# Editing an antibody against the toxin RelE

Target, RelE from Lactobacillaceae: MFDQRTAIALLGLINILENSSSLQDINALMIYNLHKLLGTKKGLYALDIGGRSSSYRLIVRPLDDNEDPTIDSENNLICFYKSIDVIRIEEVSKHYE

Starting binder, an antibody Fv: VH: QVQLQESGPGLVKPSETLSLTCTVSGSSLGYYDWHWVRQPPGKGLEGLGVIDDDDSTNYNSALMSRVTISKDNSKSQVSLKMSSLTAADTAVYYCARVDIGYTIGVWGQGTTVTVSS VL: DIQMTQSPSSLSASLGDRVTISCSASQGILTHLNWYQQKPDGTVKLLIYYASYLESGVPSRFSGSGSGTDYTLTISSLQPEDIATYYCQQGLSLPFTFGGGTKLEIK

Backbone model:
């Protein structure tokens, strides 16, 4: 499953998520490479676990004030990230590309 | 066992460009980020920058206009270039591997660079 | 950039002493803190990552603790080979930054 370094890196990322006011706070750190997923994973976002060269990603779903899934309807990613203070963790995924 | 070996000129003149190479053995360049760190005489460690698997770089803001880090995967080499040298750039220069979890787990031995006329 | 401040800048202690080195960050770093040892010959190695996890091969007399902005490296019983300079480094955000170092000497 995970080696210890990856498990501790995931703990670190969870700690950051729990202590951030919005997704923009995470994006501003730069090292987690927050980005939107496409295709069948529309509406989901990925965060690096343990670095850009790591093969693992944390997959999250932004939620609105009613805790319903939401999207960037205005196509303004920074504003969208600032508006998101609740996410749902969907999975840890092994990223191949 | 992973080994990192810095090489380059020991003495360079002011205003010239420093070019250092880190040769990596026992590890691929992939799956890791690579860091250059320097230490002026009698002073602490100063990070210069990081390059990731996709060749994206992040540089120390005080030095970013003068620093370039690159990789050559076929030669297992990570390179540092620093332009417009002054005496303040005299230091020991280390290359290092950034392991999963943003730790600098493997360090080179360091190479001394003196900037003098 | 996140500023890292170490104290003391130098320290003398006797063999067998308990030694404590402090590291303070300019903002909370959520335990994303690493400790490094630089031997007098210039070789550098990782001791502790994520504030408290011991790197493989590092003697158990080394330990780390802390949270928020304040972190501590402890050597429980000082040995001759521990003569070195110790650096903290934050791994929360790029660029990574180091503390100024603590030079440890044996009385």
């Amino acid at each position: 499953m995970f080696d210890q370094r990856t498990a501790i890196a995931l703990l670190g990322l969870i700690n950051i998520l729990e202590n951030s006011s919005s997704l923009q706070d995470i994006n501003a750190l730069m090292i987690y490479n927050l980005h939107k997923l496409l295709g069948t994973k529309k509406g989901l976002y990925a965060l690096d676990i343990g670095g850009r060269s790591s093969s693992y990603r944390l997959i999250v779903r932004p939620l609105d004030d009613n805790e319903d899934p939401t999207i960037d309807s205005e196509n303004n990613l920074i504003c969208f990230y600032k508006s998101i203070d609740v996410i749902r963790i969907e999975e840890v995924s092994k990223h191949y590309e | 066992q992973v080994q990192l070996q810095e090489s380059g000129p020991g003495l360079v003149k002011p205003s010239e460009t420093l070019s250092l190479t880190c040769t990596v053995s026992g590890s691929s360049l992939g799956y890791y980020d690579w860091h250059w760190v320097r230490q002026p005489p009698g002073k602490g460690l100063e990070g210069l920058g990081v390059i990731d698997d996709d060749d994206s770089t992040n540089y120390n803001s005080a030095l970013m206009s003068r620093v370039t880090i690159s990789k050559d995967n076929s030669k297992s080499q990570v390179s540092l270039k620093m332009s417009s040298l002054t005496a303040a750039d005299t230091a020991v220069y280390y290359c290092a591997r950034v392991d999963i979890g943003y730790t600098i787990g493997v360090w080179g031995q360091g190479t001394t660079v003196t900037v003098s006329s | 950039d996140i500023q890292m401040t170490q104290s003391p800048s130098s320290l003398s202690a006797s063999l067998g002493d308990r030694v404590t080195i402090s590291c303070s960050a300019s903002q909370g770093i959520l335990t994303h803190l690493n400790w490094y040892q630089q031997k007098p010959d210039g070789t550098v190695k990782l001791l502790i990552y994520y504030a408290s996890y011991l790197e493989s091969g590092v003697p158990s007399r080394f330990s780390g603790s802390g949270s928020g902005t304040d972190y501590t490296l402890t050597i429980s019983s000082l040995q001759p080979e521990d003569i070195a300079t110790y650096y903290c480094q934050q791994g929360l955000s790029l660029p990574f930054t180091f503390g100024g170092g603590t030079k440890l000497e044996i009385k």

Binder residues are marked HC (heavy chain) or LC (light chain) and numbered sequentially along each chain. Unmarked residues belong to the target.

The site has a helical part, including Gln4, Arg5, Ile8, Gly12, Asn15, Ile16, Asn19 and Leu29, and a loop part formed by Ile31, Tyr32 and Ile49 to Ser54. The LC lies mainly against the helices and the HC against the loops, and both reach Arg5 and Ile31.

Every structure and outcome here comes from computation, with no laboratory measurement behind it. Each trial edits the baseline, meaning the best design so far.

## Trial 1

Problem: The edits are HC p.Asp53Trp, HC p.Tyr102Met and LC p.His32Val. HC Asp53 makes a backbone hydrogen bond to Ser53. HC Tyr102 rests on Ile31, Gly50 and Gly51, hydrogen-bonding to the backbones of Ile31 and Gly51. LC His32 touches Gly12 and Ile16 and hydrogen-bonds to Tyr32. Which is predicted to bind more strongly, variant or baseline?

Solution: The baseline. The variant cannot be placed reliably, so its contacts are unknown. Removing two interface rings at once may cost too much packing.

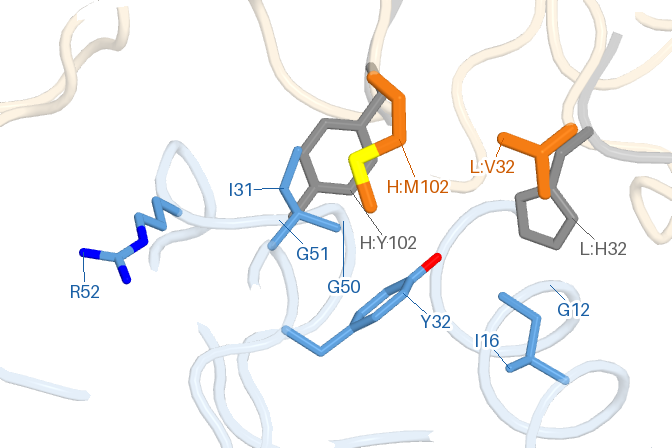
HC p.Tyr102Met and LC p.His32Val near Gly12, Ile16, Ile31 and Gly50, with old side chains gray, new ones orange and target residues blue. Throughout, dashed lines are the polar contacts of just the one model drawn; only those that persist from model to model count as bonds in the text.

## Trial 2

Problem: HC Ile100 lies against Arg5 and Gly50, with a backbone hydrogen bond to Arg5, while LC Gly91 grazes Ile31. Is predicted binding better after HC p.Ile100Arg and LC p.Gly91Ala?

Solution: No, it is worse, and the pose is uncertain. A positive charge beside Arg5 may be repelled, though the added LC methyl could also matter.

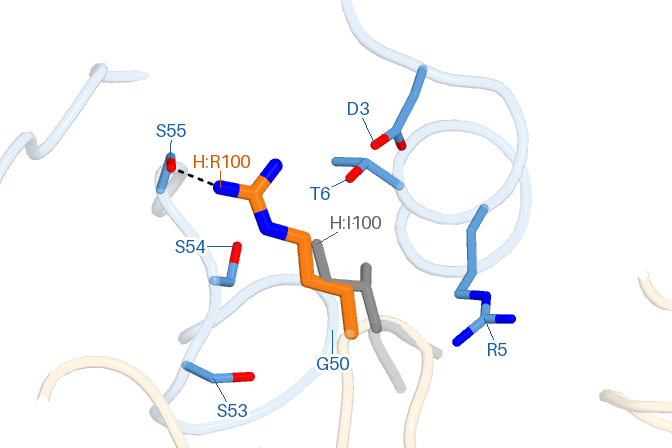
HC p.Ile100Arg near Arg5, Gly50 and Ser54.

## Trial 3

Problem: HC Tyr32 makes a backbone hydrogen bond to Ser53, and HC Asp52 packs against Arg52 in a salt bridge. Up, down or flat: predicted binding after HC p.Tyr32Phe and HC p.Asp52Glu?

Solution: Down. No dependable pose emerges. Both edits are conservative, and the old contacts do not explain the loss.

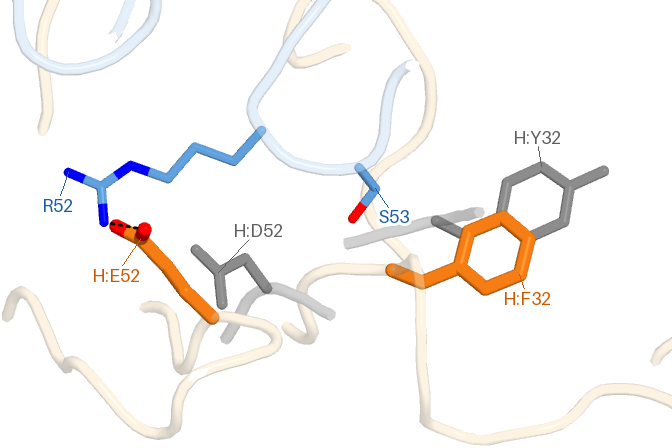
HC p.Asp52Glu and HC p.Tyr32Phe beside Arg52 and Ser53.

## Trial 4

Problem: The edits are HC p.Asp52Glu, HC p.Tyr102Leu and LC p.Leu92Phe. HC Asp52 pairs with Arg52, HC Tyr102 spans Ile31, Gly50 and Gly51, and LC Leu92 touches Ile16 and Leu29. How does the variant rank against the baseline?

Solution: They look equivalent in the prediction, and the baseline stays. HC Glu52 keeps the salt bridge and LC Phe92 keeps both hydrophobic partners. HC Leu102 reaches only Ile31, while HC Ile100 gains Ser54. The lost hydrogen bonds at HC 102 may be dispensable, or offset by other changes.

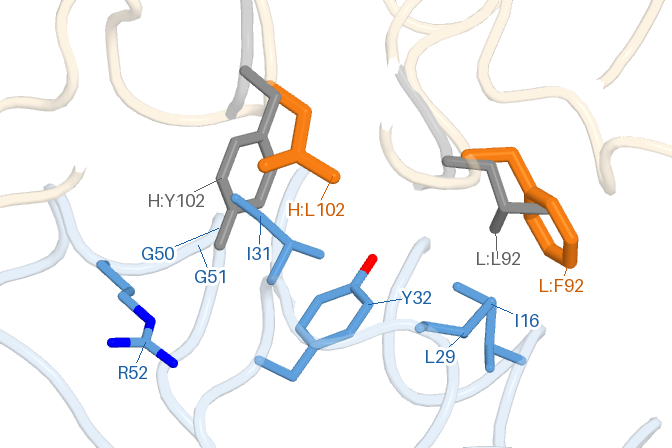
HC p.Tyr102Leu and LC p.Leu92Phe near Ile16, Leu29, Ile31 and Gly50.

## Trial 5

Problem: HC Tyr31 only brushes Ser53, and HC Asp33 hydrogen-bonds to it. Does modelled binding improve after HC p.Tyr31Leu and HC p.Asp33Leu?

Solution: Yes, greatly, and both edits enter the baseline. HC Leu31 settles against Arg52 and Ser53, whereas HC Leu33 has no lasting contact. HC Tyr32 now packs against Ser53, HC Asp53 forms a salt bridge with Arg52, and HC Ile100 reaches Ser54. The pair probably helps the HC seat against this loop, though neither edit is tested alone.

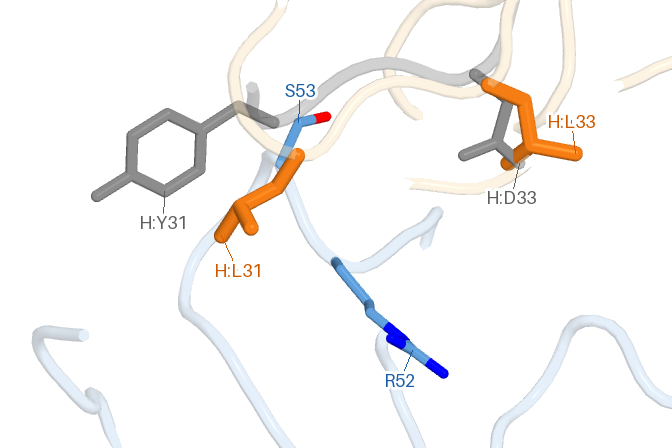
HC p.Tyr31Leu and HC p.Asp33Leu near Arg52 and Ser53, with the earlier binder superimposed on the variant's pose.

## Trial 6

Problem: LC Leu30 lies along Asn15, Ile16 and Asn19, with a backbone hydrogen bond to Asn15. Framework residue LC Tyr49 hydrogen-bonds to Gln4 and covers Arg5 and Ile8. Which way does predicted binding move after LC p.Leu30Asp and LC p.Tyr49Val?

Solution: Far down, with no trustworthy pose. Aspartate probably suits Ile16 poorly, and valine has neither the reach nor the hydroxyl of tyrosine.

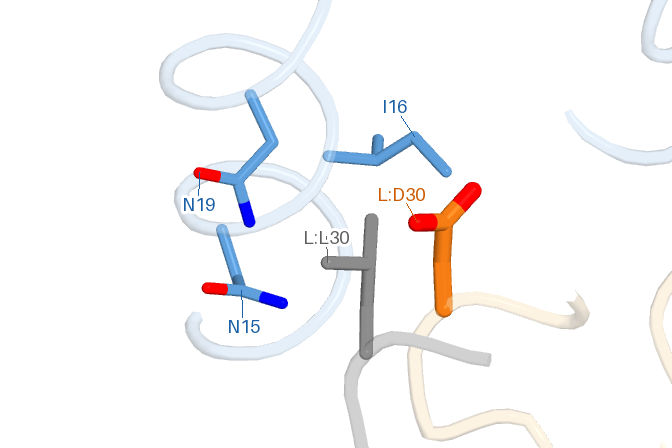
LC p.Leu30Asp near Asn15, Ile16 and Asn19.

## Trial 7

Problem: The edits are LC p.His32Phe, LC p.Leu92Tyr and LC p.Ser93Lys. In this baseline, LC His32 touches Gly12 and Ile16, LC Leu92 touches Ile16, and LC Ser93 skims Leu29. Does the prediction favor variant or baseline?

Solution: The variant appears stronger, and all three edits carry forward. LC Phe32 keeps the same partners, LC Tyr92 spans Ile16 and Leu29, and LC Lys93 rests on Leu29. Rings and lysine's carbon chain plausibly cover this nonpolar patch better, but the credit cannot be divided.

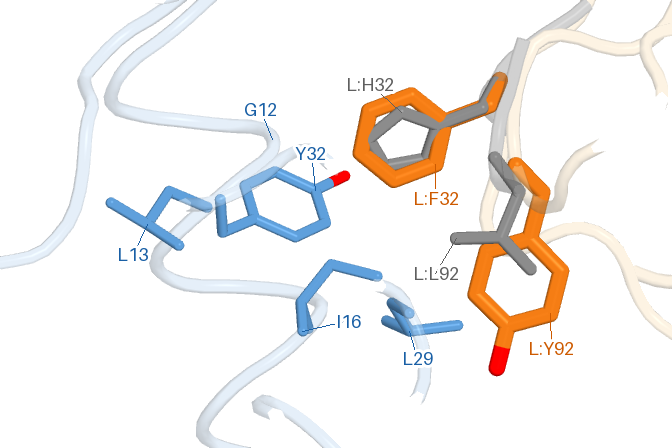
LC p.His32Phe and LC p.Leu92Tyr near Gly12, Ile16 and Leu29.

## Trial 8

Problem: HC Tyr32 packs against Ser53, HC Asp99 grazes Arg5 and Gly50, and HC Gly101 hydrogen-bonds to Gly50, backbone to backbone. Is predicted binding better after HC p.Tyr32Gln, HC p.Asp99Glu and HC p.Gly101Lys?

Solution: No, it is much worse, and the binder's position is unresolved. One possible cause is that the close backbone approach at HC 101 leaves no room for lysine.

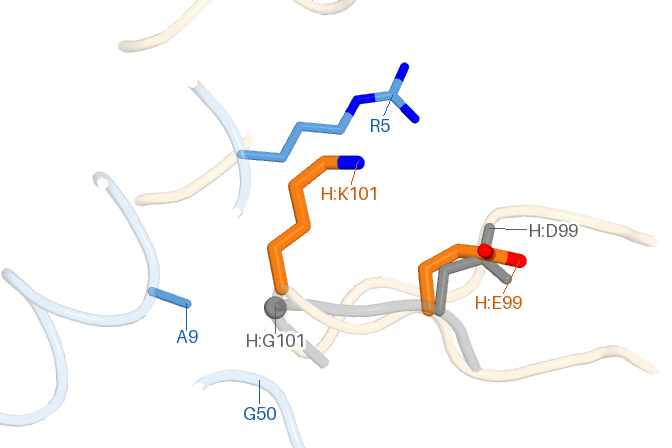
HC p.Gly101Lys and HC p.Asp99Glu near Arg5, Ala9 and Gly50.

## Trial 9

Problem: The edits are HC p.Leu31Gly, HC p.Tyr102Phe and LC p.Phe32His. HC Leu31 touches Arg52 and Ser53. HC Tyr102 covers Ile31, Tyr32, Gly50 and Gly51, with its two hydrogen bonds, and LC Phe32 covers Gly12 and Ile16. Is computed binding up, down or flat?

Solution: Down. HC Gly31 trades packing for a backbone hydrogen bond to Ser53, and HC Asp52 regains its salt bridge with Arg52. Both new rings keep their packing partners, although HC Phe102 loses the hydrogen bonds. Less nonpolar contact at HC 31 and LC 32 may be responsible.

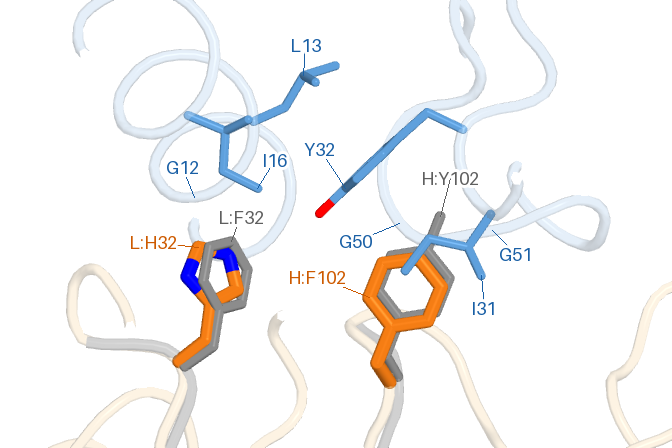
HC p.Tyr102Phe and LC p.Phe32His near Gly12, Ile16, Ile31 and Gly50.

## Trial 10

Problem: HC Tyr102 covers Ile31, Tyr32, Gly50 and Gly51, LC Phe32 meets Gly12 and Ile16, and LC Phe96 touches Ile31. Rank the variant with HC p.Tyr102Thr, LC p.Phe32Tyr and LC p.Phe96His against the baseline.

Solution: The baseline is predicted to bind far more strongly. LC Tyr32 adds hydrogen bonds to Tyr32 and the backbones of Gly12 and Leu13. However, HC Thr102 touches only Ile31, LC His96 hardly reaches it, and LC Leu94 leaves it for Met30. The new bonds apparently cannot repay the weakened hydrophobic cluster around Ile31.

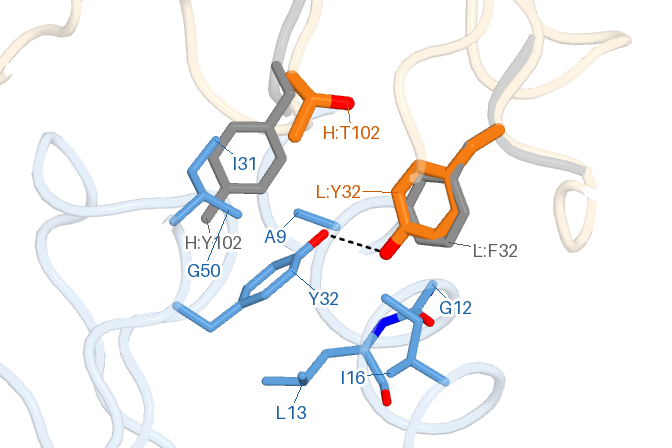
LC p.Phe32Tyr and HC p.Tyr102Thr near Gly12, Leu13, Ile31 and Tyr32.

## Trial 11

Problem: HC Leu33 just reaches Ile31, and LC Phe96 packs against it. Do HC p.Leu33Phe and LC p.Phe96Met improve predicted binding?

Solution: No, it falls sharply, and no reliable complex is modelled. Both replacements are hydrophobic, so shape around Ile31 may matter as much as polarity.

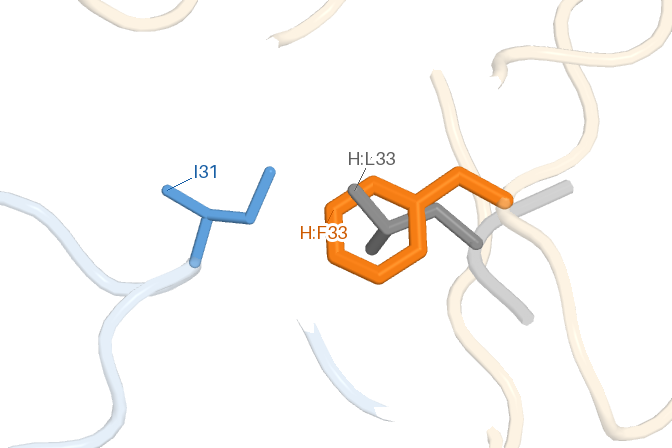
HC p.Leu33Phe near Ile31.

## Trial 12

Problem: HC Leu31 touches Arg52 and Ser53. HC Ile100 contacts Arg5, Gly50 and Ser54 and keeps its backbone hydrogen bond to Arg5. Up, down or flat: expected binding after HC p.Leu31Gly and HC p.Ile100Val?

Solution: Down. HC Val100 keeps all those contacts, and HC Gly31 bonds to the Ser53 backbone. Even added salt bridges from HC Asp52 and HC Asp54 to Arg52 do not compensate. As in trial 9, losing the leucine's packing is a likely contributor.

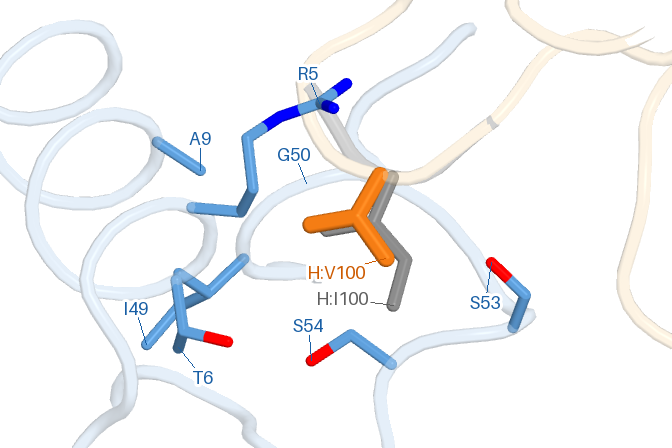
HC p.Ile100Val near Arg5, Gly50 and Ser54.

## Trial 13

Problem: The edits are HC p.Leu31Tyr, HC p.Ile100Gly and LC p.Leu30Tyr. HC Leu31 meets Arg52 and Ser53, and HC Ile100 meets Arg5, Gly50 and Ser54. LC Leu30 touches Ile16 and Asn19, with a backbone hydrogen bond to Asn15. Which design is predicted to bind more strongly?

Solution: The baseline, by a wide margin. The variant's pose is unreliable. Glycine probably leaves a gap, while the tyrosines may fit less well than the leucines.

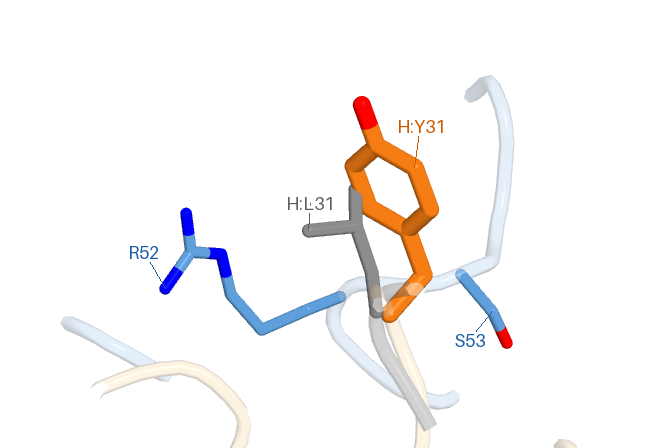
HC p.Leu31Tyr near Arg52 and Ser53, with the variant superimposed on the earlier design's pose.

## Trial 14

Problem: HC Tyr102 covers Ile31, Tyr32, Gly50 and Gly51 and hydrogen-bonds to the backbones of Ile31 and Gly51. LC Thr31 grazes Asn15. Is predicted binding better after HC p.Tyr102Phe and LC p.Thr31Ser?

Solution: Better, yes, and both edits join the baseline. HC Phe102 retains the packing without the hydrogen bonds, LC Ser31 makes no stable contact, and HC Leu31 loses Ser53. These contacts do not explain the gain, but they suggest the ring matters more than its hydroxyl. The loss in trial 9 therefore probably comes from the other edits there.

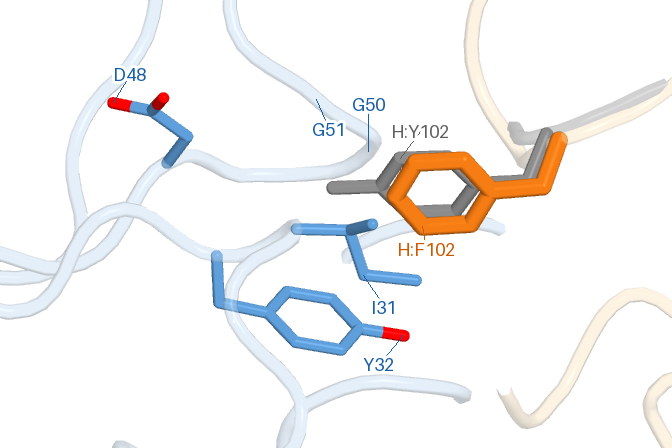
HC p.Tyr102Phe near Ile31, Tyr32, Gly50 and Gly51.

## Trial 15

Problem: HC Ile100 touches Gly50 and Ser54, with its backbone bond to Arg5, and HC Phe102 covers Ile31, Tyr32, Gly50 and Gly51. Where does computed binding go after HC p.Ile100Gly and HC p.Phe102Arg?

Solution: Steeply down, with the pose in doubt. The pair probably strips packing from around Gly50 and puts a charge against nonpolar Ile31.

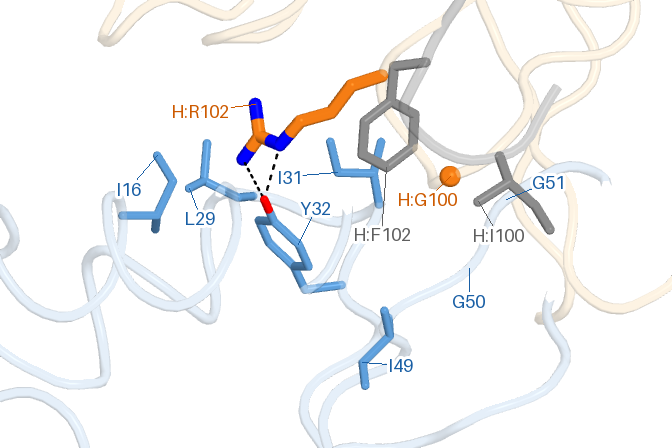
HC p.Phe102Arg and HC p.Ile100Gly near Ile31, Tyr32 and Gly50.

## Trial 16

Problem: HC Leu31 touches Arg52, and HC Tyr32 touches Ser53. LC Tyr50 covers Ile8, Leu11 and Gly12 and hydrogen-bonds to Asn15. How does the variant with HC p.Leu31His, HC p.Tyr32Arg and LC p.Tyr50Asn rank against the baseline?

Solution: The baseline is predicted to be stronger. HC His31 swaps packing for a backbone bond to Ser53, HC Arg32 still touches Ser53, and LC Asn50 reaches only Ile8. HC Asp53 loses its salt bridge with Arg52. Reduced helix coverage and the looser hold on Arg52 probably outweigh new HC Ile100 contacts with Arg5, Thr6 and Ala9.

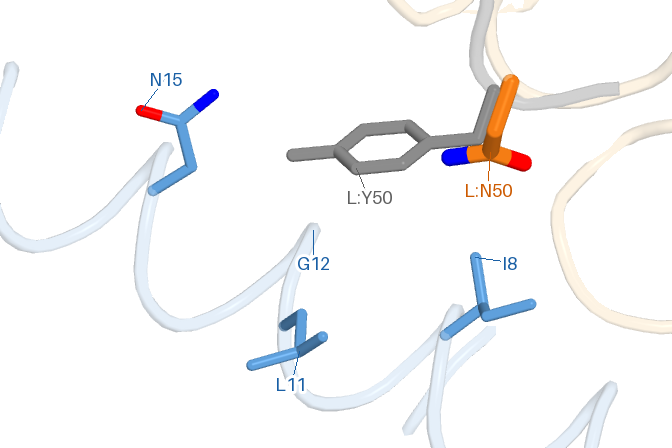
LC p.Tyr50Asn near Ile8, Leu11, Gly12 and Asn15.

## The best design

The trial 14 design is best overall, with a confidently modelled interface and predicted binding far stronger than at the start. It carries HC p.Tyr31Leu, HC p.Asp33Leu, HC p.Tyr102Phe, LC p.Thr31Ser, LC p.His32Phe, LC p.Leu92Tyr and LC p.Ser93Lys.

Final sequence: VH: QVQLQESGPGLVKPSETLSLTCTVSGSSLGLYLWHWVRQPPGKGLEGLGVIDDDDSTNYNSALMSRVTISKDNSKSQVSLKMSSLTAADTAVYYCARVDIGFTIGVWGQGTTVTVSS VL: DIQMTQSPSSLSASLGDRVTISCSASQGILSFLNWYQQKPDGTVKLLIYYASYLESGVPSRFSGSGSGTDYTLTISSLQPEDIATYYCQQGYKLPFTFGGGTKLEIK

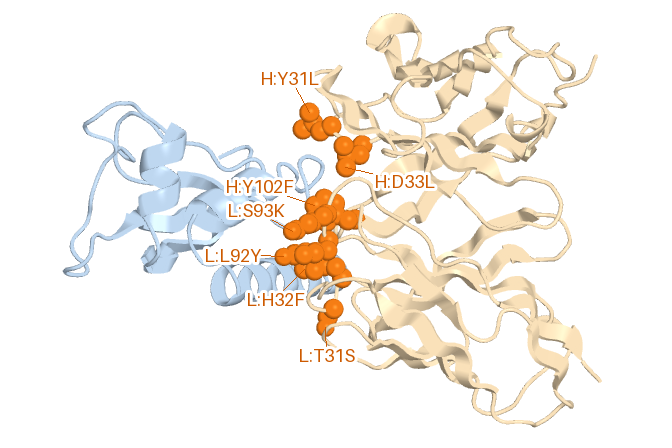
The whole final complex, with the target pale blue, the binder pale orange and side chains that differ from the start as orange spheres.

## What the target wants

Because edits come in groups, each positional preference is an inference.

Along the helices, the predictions favor broad nonpolar and aromatic cover: LC Tyr49, LC Tyr50 and LC Tyr53 over Ile8, LC Leu30 and LC Phe32 against Ile16, and LC Tyr92 and LC Lys93 on Leu29. Around Ile31, they favor a close-fitting cluster of HC Phe102, LC Leu94 and LC Phe96. Beside Gly50, they favor HC Ile100 for packing and HC Gly101 for backbone pairing. At Arg52 and Ser53, they favor HC Leu31 and HC Tyr32, with HC Leu33 nearby.

The best design meets each arginine with an acid, LC Glu55 at Arg5 and HC Asp53 at Arg52, while HC Thr103 also hydrogen-bonds to Arg5.

The predictions disfavor combinations that put positive charge at HC 100 to 102, shrink HC 31 or HC 100, or replace the rings at LC 49, 50 or 96. In these models, extra hydrogen bonds and salt bridges do not rescue lost packing.